Substitutions in a minibinder against a bacterial protein acetyllysine N-acetyltransferase

The target was a bacterial protein acetyllysine N-acetyltransferase, with the sequence: MSNHALENAAQAIRQSRCTMSFTGAGISVESGIPPFRGPGGVWSKYDPGKFEKAYFKRHPKEVWPLLKKVFYDLLDDAEPNAAHYALAELEAAGKLAGVVTQNIDSLHQAAGSATVHEYHGSIRRMQCMSCRIFFDANAISLERLPPPCPACGGLLKPDFIFFGEGIPTDVHRAATDLAKQADVCLVVGTGGQVMPAGRIPYIVKNRGGTVIEINLHDSDYSYTLSDYYLQGKAGVRLPELVRAVLG

The starting design was a 65-residue minibinder: MEEEIMEEFEEFEFDAINAYIKIDRFKKNLKNLTKQEQKVRYYELKNQVEQMEKTLEEIKELLEE

Structure prediction before any mutation:
């Protein structure tokens, strides 16, 4: 992409009082995690209705093997890529206030990001649907499915958003409060098609902020709100941008 | 207080407009979507409607203060 767009985006971040990042599946593709939507994605292979919360509650013995196969087996070996590390570096330099992510893979945290709002939850946690206690997913054996709650024997559910669930109020407020404070939003690997998360960059723009987009392909954001569009792989473009900001 | 409720109104309004656009796109592209893709679009709309209901509950609570 042109040096003008990169230089202007870097300048916007350097001059920003509060920069946030809004990330989606595209930032994690280079870590080996396919997107859920589209050809070759998870939903092309699996019936999304089985991942509805009500269906899960009625059929946990059927759904848990799918949860393990689709999410836990896939993500066990995933590691952060250069894009995740670039955001963590930007935060450590005091130039990024936080990340709002649609991803459940926890790779922002694995790369060292401290302020991460997991808008759709995380595979790192499970909650018992009976006693409501949260558990670290790493402490739960998946050799027996459904895995029993260690405290009460009840049904454990991964702490990420199933179809039929709303966004938890605390994470919704944290993400929107950050967006209201931010004067720059760095959008990486998301096209704005999943609501309510996709609203986040519009909050920044509508309050007079600047939107910087890093995506492989044009998106709804490219046509509606992006001030600077750095087309390319997140693992290439994001480190380039961060070097230009800090350099 | 009034700033909080106006923000919830604006969120609801944004979601309603977006849902209308999504339904329109879904109808226009229906023949080009596989059965699995149609199901994904449906569940995404369902989640959006449920979030709009949560926003409406926040509005109700603020009006009752």
């Amino acid at each position: 992409m042109s040096n003008h767009a990169l230089e202007n985006a870097a300048q916007a971040i350097r001059q920003s009082r509060c920069t946030m990042s809004f990330t989606g599946a595209g930032i994690s593709v280079e870590s080996g995690i396919p997107p859920f939507r589209g050809p070759g994605g998870v939903w092309s292979k699996y019936d999304p209705g089985k991942f509805e919360k009500a269906y899960f509650k009625r059929h946990p013995k059927e759904v848990w093997p799918l949860l393990k196969k689709v999410f836990y087996d896939l993500l066990d070996d995933a590691e952060p890529n250069a894009a995740h590390y670039a955001l963590a570096e930007l935060e450590a330099a005091g130039k990024l206030a936080g990340v709002v992510t649609q991803n459940i893979d926890s790779l922002h945290q694995a790369a060292g990001s401290a302020t991460v709002h997991e808008y759709h939850g995380s595979i790192r946690r499970m909650q018992c649907m009976s006693c409501r206690i949260f558990f670290d997913a790493n402490a739960i054996s998946l050799e027996r499915l459904p895995p029993p709650c260690p405290a009460c024997g009840g049904l454990l559910k991964p702490d990420f958003i199933f179809f039929g669930e709303g966004i938890p109020t605390d994470v919704h407020r944290a993400a929107t409060d950050l967006a209201k404070q931010a004067d720059v939003c760095l959008v990486v690997g998301t096209g704005g098609q999943v609501m309510p998360a996709g609203r986040i960059p519009y909050i920044v723009k509508n309050r007079g902020g600047t939107v910087i987009e890093i995506n492989l392909h044009d998106s709804d954001y490219s046509y509606t709100l992006s001030d600077y569009y750095l087309q390319g792989k997140a693992g290439v473009r994001l480190p380039e941008l961060v070097r230009a900001v800090l350099g | 207080m009034e700033e909080e409720i106006m923000e919830e109104f604006e969120e609801f309004e944004f979601d309603a407009i977006n849902a209308y656009i999504k339904i329109d796109r879904f109808k226009k592209n229906l023949k080009n979507l596989t059965k699995q893709e149609q199901k994904v679009r449906y569940y995404e709309l369902k989640n959006q409607v449920e979030q709009m209901e949560k926003t409406l509950e926040e509005i109700k609570e603020l009006l009752e203060e």

All structures and outcomes below were computed, not measured, and real binding may differ from these predictions.

The first candidate combined Glu11Lys in the binder's first helix with Glu50Lys in its second. Neither glutamate had defined contacts, because the starting design could not be placed reliably on the target. The predicted effect was negative. The candidate also lacked a reliable placement, so contacts offered no explanation, and the two charge reversals could not be judged separately.

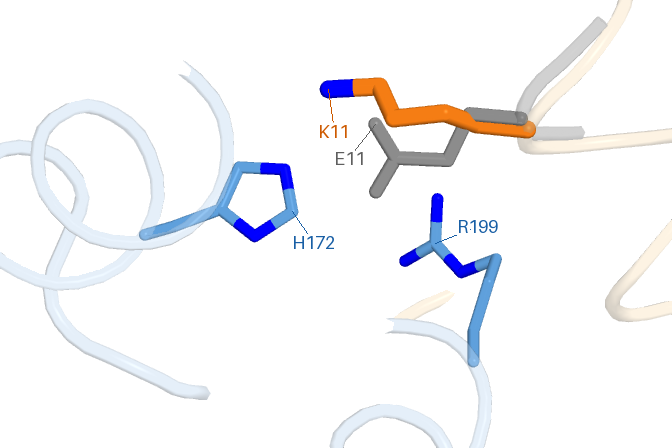
Binder substitution Glu11Lys near target His172 and Arg199, with the old side chain in gray, the new one in orange and target residues in blue. The close-ups each come from a single predicted structure, whose polar contacts are dashed; the text follows the consensus of the predictions, so the two can differ.

Glu44Asp shortened an acidic side chain in the second helix of the starting design, again with no known contacts. The prediction was essentially unchanged. The binder's position on the target remained uncertain, and the starting design stayed the parent sequence.

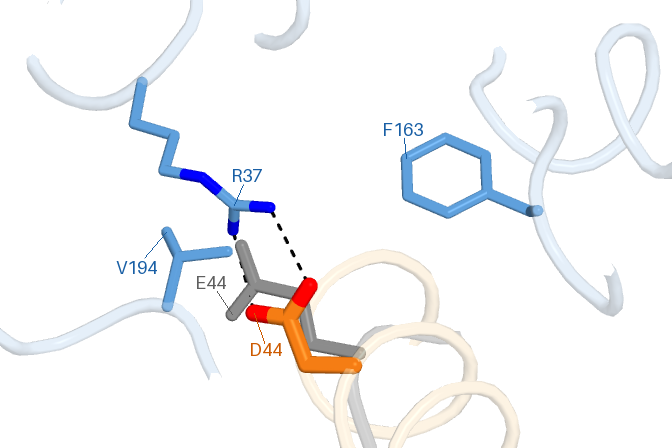
Binder substitution Glu44Asp with target Arg37, Phe163 and Val194.

Lys46Leu replaced a charged residue of the second helix, likewise without an assignable partner, with a hydrophobic one. The modelled interface improved, and the binder now took up a well-defined position, with its Leu46 against target Gly164. Glycine has no side chain to cover the backbone, and a compact nonpolar group may have settled there more readily than a flexible, charged lysine. This candidate became the parent sequence.

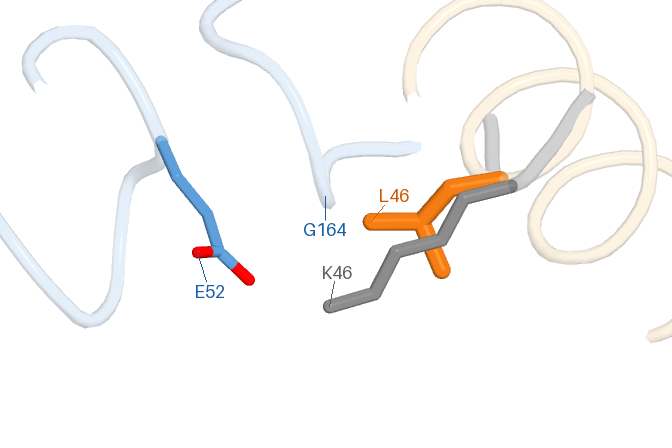
Binder substitution Lys46Leu with target Glu52 and Gly164.

Val40Leu enlarged a second-helix residue that rested on target Trp43 and Pro48. The predicted effect was neutral. Leucine kept those contacts and also reached target Phe163, but the patch seemed to accommodate either aliphatic side chain, and the substitution was not retained.

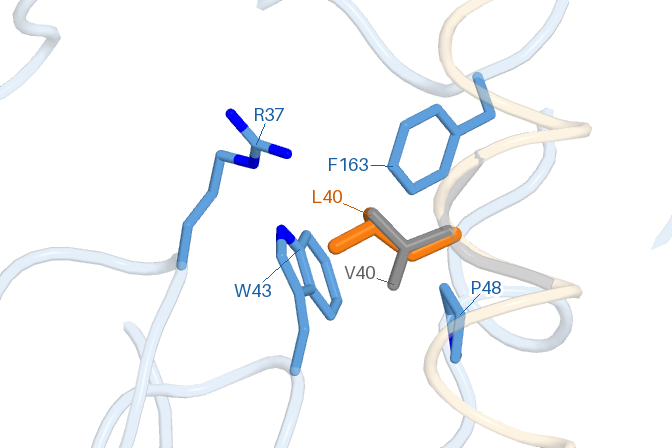
Binder substitution Val40Leu with target Arg37, Trp43, Pro48 and Phe163.

The next candidate paired Gln36Asn with Val40Leu. In the parent sequence, second-helix Gln36 hydrogen-bonded to the backbone of target Trp43 and Tyr46 and touched Pro48, while binder Val40 lay on target Trp43 and Pro48. Together, the substitutions improved the modelled interface. Asn36 kept the glutamine's contacts, Leu40 met target Arg37, Trp43 and Phe163, and binder Lys39 gained contact with target Asp47. Since Val40Leu alone had been neutral, the gain probably came from Asn36 or from the pairing; a shorter amide may make the same bonds with less loss of flexibility. Both substitutions were carried forward.

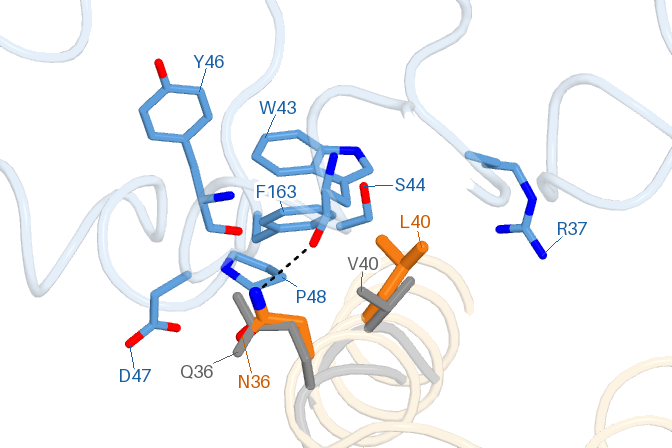
Binder substitutions Gln36Asn and Val40Leu with target residues including Arg37, Trp43, Tyr46, Pro48 and Phe163.

Tyr43Lys exchanged an aromatic ring in the binder's second helix for a positively charged chain. The tyrosine had been nestled against target Pro48, Gly49, Glu52 and Phe163. The modelled interface deteriorated sharply, and the binder could no longer be positioned with confidence. Although lysine might in principle have paired with target Glu52, it apparently could not replace the broad, flat surface that the ring presented to this pocket.

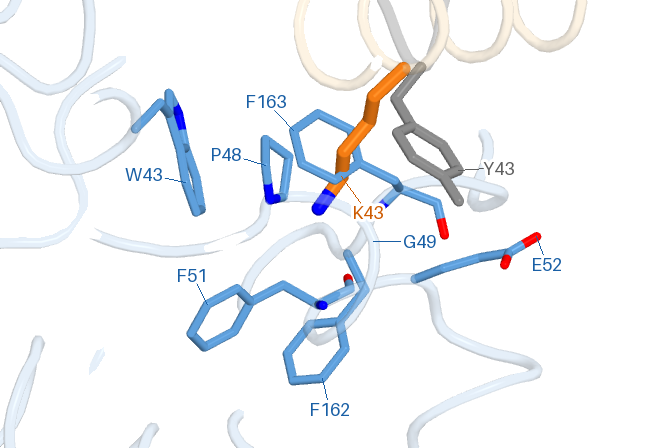
Binder substitution Tyr43Lys, laid onto the parent sequence's pose, with target residues including Pro48, Gly49, Glu52 and Phe163.

In the first helix, Arg25Ile replaced an arginine that formed a salt bridge with target Asp220. This made no appreciable difference to the prediction. Isoleucine had no consistent contact with the target, which suggested that the lost ion pair had contributed little, as is common for charges exposed to water. The parent sequence was kept.

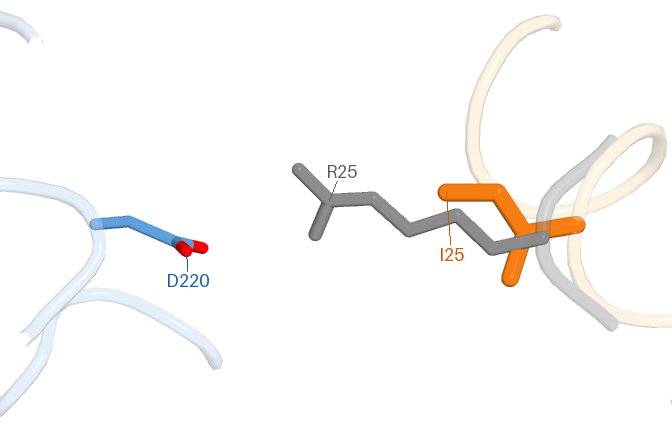
Binder substitution Arg25Ile with target Asp220.

Phe14Trp put a larger ring in the first helix, where phenylalanine lay against target Met195, Arg199 and Tyr202. Its predicted effect was negative. Tryptophan touched the same residues, and binder Glu50 and Lys54 even gained contacts with target Glu165 and Gly166, respectively. The contacts therefore did not account for the result, although the bulkier indole may have fitted less well and shifted the binder. Phe14 was retained.

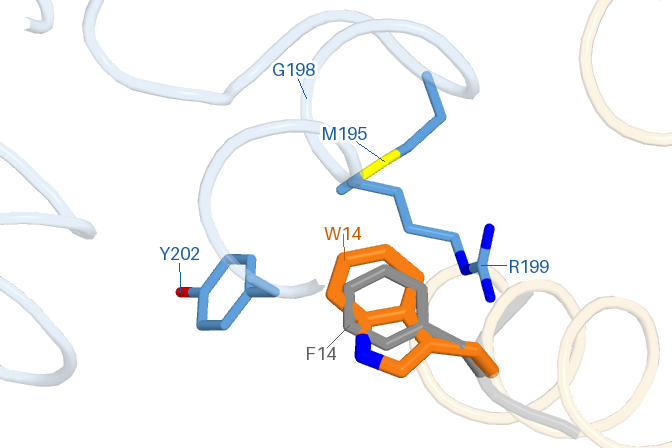
Binder substitution Phe14Trp with target Met195, Gly198, Arg199 and Tyr202.

Glu7Pro altered a residue early in the first helix that made salt bridges with target Lys180 and Arg207. The modelled interface deteriorated. Proline made no lasting contact, and binder Asn36 lost its hydrogen bond to the backbone of target Trp43. Loss of the acidic charge was one plausible cause and proline's tendency to disrupt helices was another; this candidate, which was set aside, could not distinguish them.

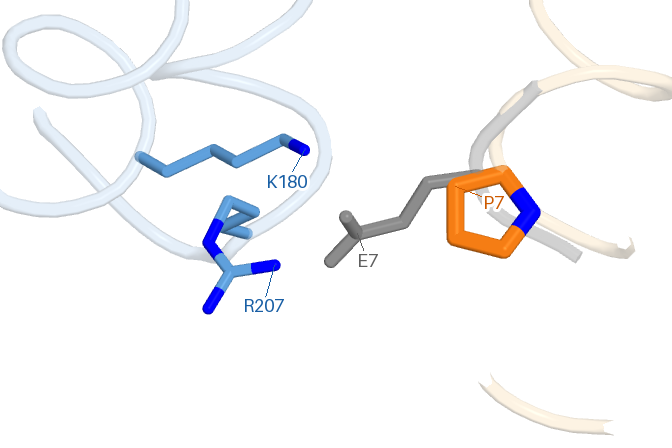
Binder substitution Glu7Pro with target Lys180 and Arg207.

Arg25His placed a shorter, mostly uncharged side chain at the binder position that paired with target Asp220. The predicted effect was negligible. Histidine found no stable partner, and binder Gln51 no longer rested on target Ile167. As with isoleucine, the salt bridge appeared dispensable, though Arg25 stayed in the parent sequence.

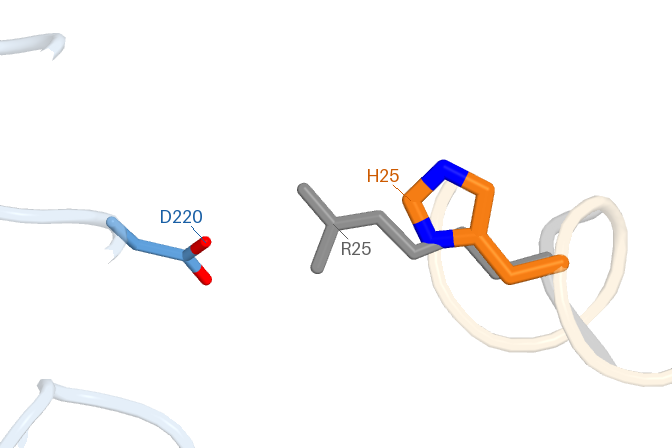
Binder substitution Arg25His with target Asp220.

Glu11Gln removed a charge from the first helix while preserving the side chain's size. The glutamate had hydrogen-bonded to target His172 and lain along Arg199, with which it formed a salt bridge. Here the predicted effect was negative. Glutamine still touched and hydrogen-bonded to Arg199, but the ion pair and the His172 bond were gone, as was the bond from binder Asn36 to target Trp43. The site appeared to favor a negative charge, consistent with the earlier candidate containing Lys11, and Glu11 was kept.

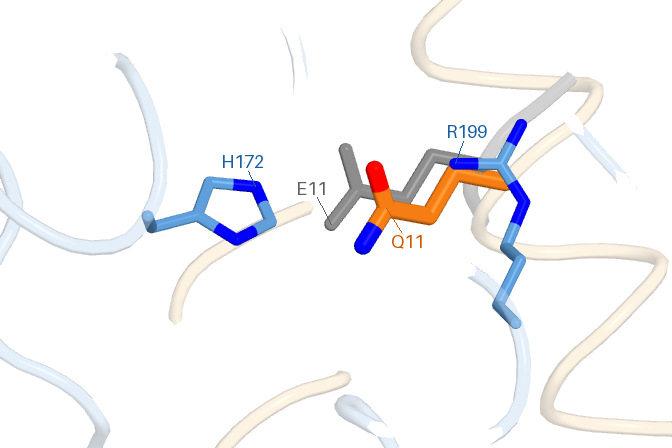
Binder substitution Glu11Gln with target His172 and Arg199.

Asn47Asp introduced a charge in the second helix, where asparagine touched target Phe163 and hydrogen-bonded to the backbone of Gly164. The result was a deterioration of the modelled interface. Aspartate kept the Gly164 bond but not the Phe163 contact. Binder Gln51 left target Ile167 for a hydrogen bond with His172, and binder Asn36 lost its bond to target Trp43. A carboxylate is costly to shield from water and probably suited this loop less well than the neutral amide, which was retained.

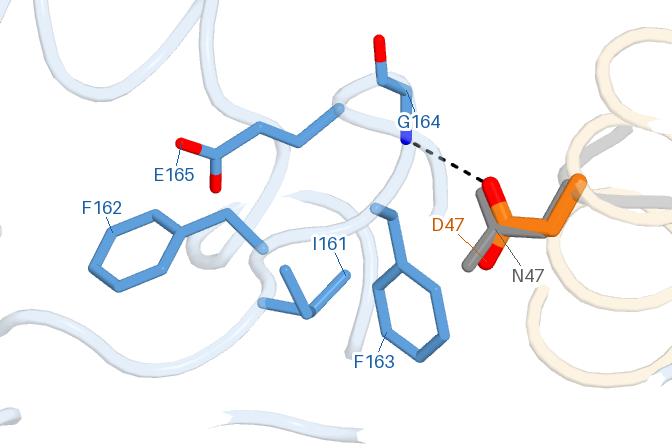
Binder substitution Asn47Asp with the target loop from Ile161 to Glu165.

Another candidate combined Lys39Val with Tyr43Lys in the second helix. Binder Lys39 had lain against target Asp47 and Pro48, forming a salt bridge with the former, and binder Tyr43 had contacted target Pro48, Gly49, Glu52 and Phe163. The predicted effect was strongly negative, and no dependable binding position remained. Tyr43Lys alone had done the same, so nothing could be concluded about Lys39Val. Neither substitution was kept.

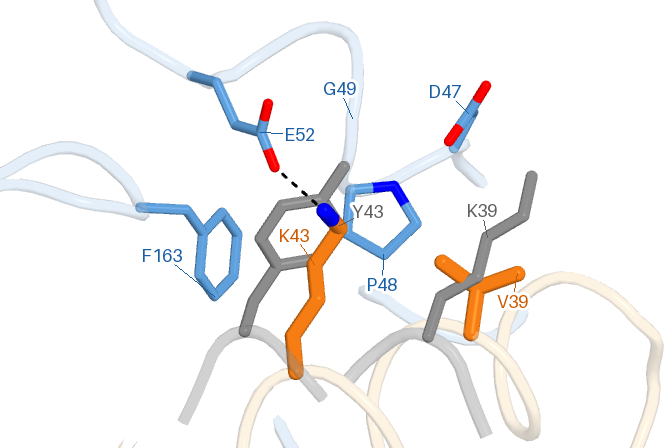
Binder substitutions Lys39Val and Tyr43Lys with target Asp47, Pro48, Gly49, Glu52 and Phe163.

Glu44Asp was tested again, now in a parent sequence in which the glutamate formed a salt bridge with target Arg37. The modelled interface neither improved nor deteriorated. Aspartate preserved the ion pair, although binder Lys22 and Gln51 lost hydrogen bonds to the backbone of target Gln193 and Ile167, respectively, and binder Asn47 moved off target Phe163. Either acidic residue seemed adequate, and Glu44 remained.

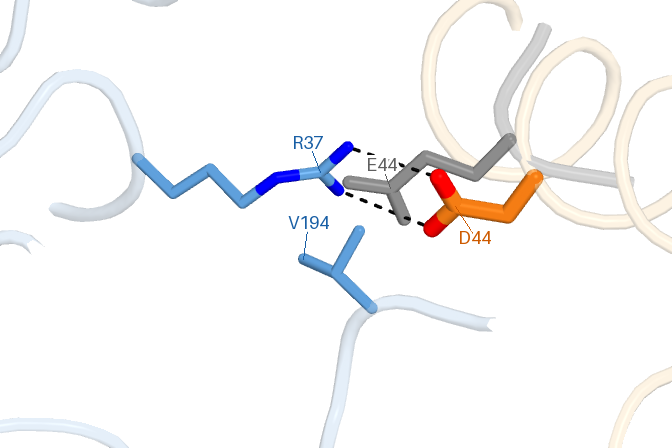
Binder substitution Glu44Asp with target Arg37 and Val194.

Gln51His changed a second-helix residue that hydrogen-bonded to the backbone of target Ile167 and touched Ile167 and Pro196. The predicted effect was positive. Histidine lay against target His172 and Pro196 instead, and binder Lys54 gained a hydrogen bond to target Thr169. The flat imidazole may have matched these ring-shaped neighbors well enough to outweigh the lost backbone bond. The candidate became the new parent sequence.

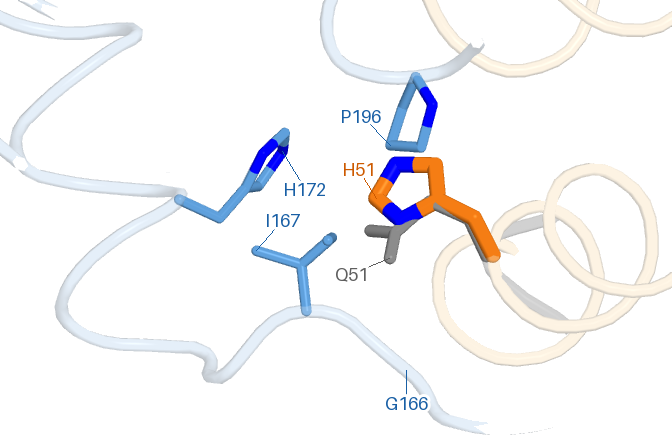
Binder substitution Gln51His with target Gly166, Ile167, His172 and Pro196.

Leu40Val restored the original residue at a binder position where leucine contacted target Arg37, Trp43 and Phe163. The prediction stayed about level. Valine returned to target Trp43 and Pro48, binder Asn47 lost contact with target Phe163, and binder Arg41 came close to the like-charged target Arg37. This tolerance suggested that Asn36 had supplied most of the earlier joint gain. Leu40 was nevertheless kept.

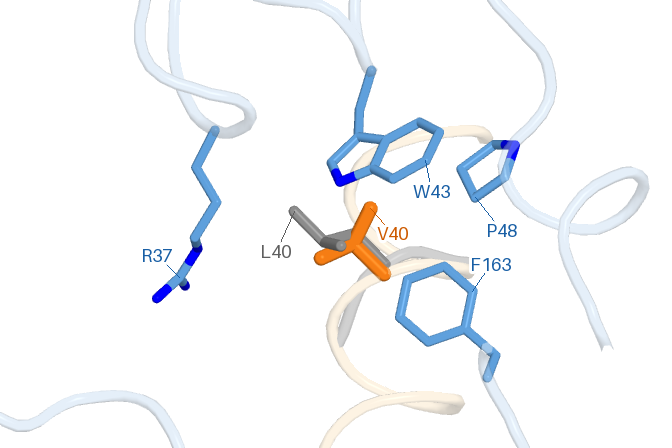
Binder substitution Leu40Val with target Arg37, Trp43, Pro48 and Phe163.

Asp15Met replaced a first-helix aspartate that had no persistent contact with the target. With this substitution the modelled interface improved. Methionine reached target Met195, Pro196 and Arg199, probably extending the nonpolar patch formed by the adjacent binder Phe14 where a short, charged side chain had left it uncovered. Binder Arg41 again approached target Arg37, but any repulsion did not cancel the gain, and the substitution was retained.

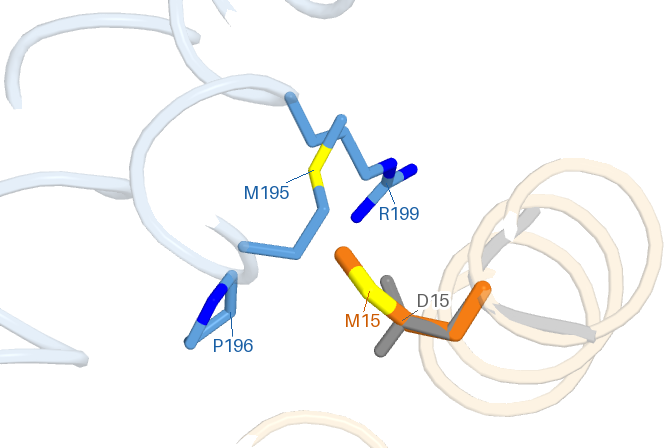
Binder substitution Asp15Met with target Met195, Pro196 and Arg199.

That candidate was the best overall, with a confidently modelled interface that was greatly improved over the start. It carried Asp15Met, Gln36Asn, Val40Leu, Lys46Leu and Gln51His: MEEEIMEEFEEFEFMAINAYIKIDRFKKNLKNLTKNEQKLRYYELLNQVEHMEKTLEEIKELLEE

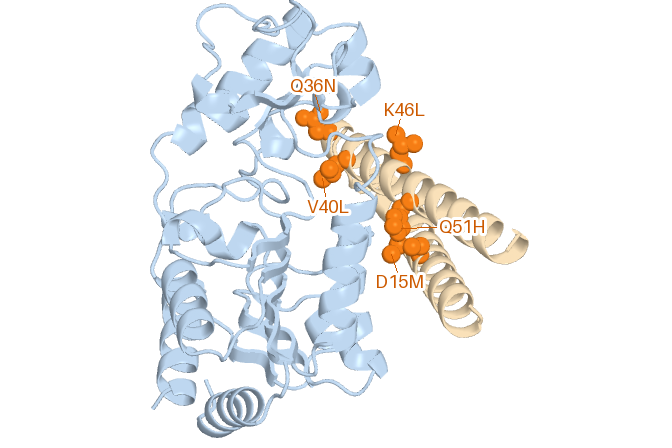
The final complex, with the target in pale blue, the binder in pale orange and the side chains that differ from the start as orange spheres.

Overall, the predictions favored a binder that covered two regions of the target with well-fitting uncharged side chains. Around target Pro48, Phe163 and Gly164, they favored the aromatic Tyr43, the hydrophobic Leu46 and the neutral amide of Asn47, with Asn36 nearby bonding to the backbone of target Trp43. Around target Met195 and Pro196, they favored Phe14, the long nonpolar Met15 and the ring of His51. Acidic binder residues were preferred at position 11, facing target His172 and Arg199, and possibly at position 7, facing target Lys180.

The predictions tolerated valine or leucine at binder position 40, either acidic residue at 44 and loss of the salt bridge at 25. They disfavored proline at 7, loss of the charge at 11, a larger ring at 14, a carboxylate at 47 and, most strongly, lysine in place of the binder's Tyr43.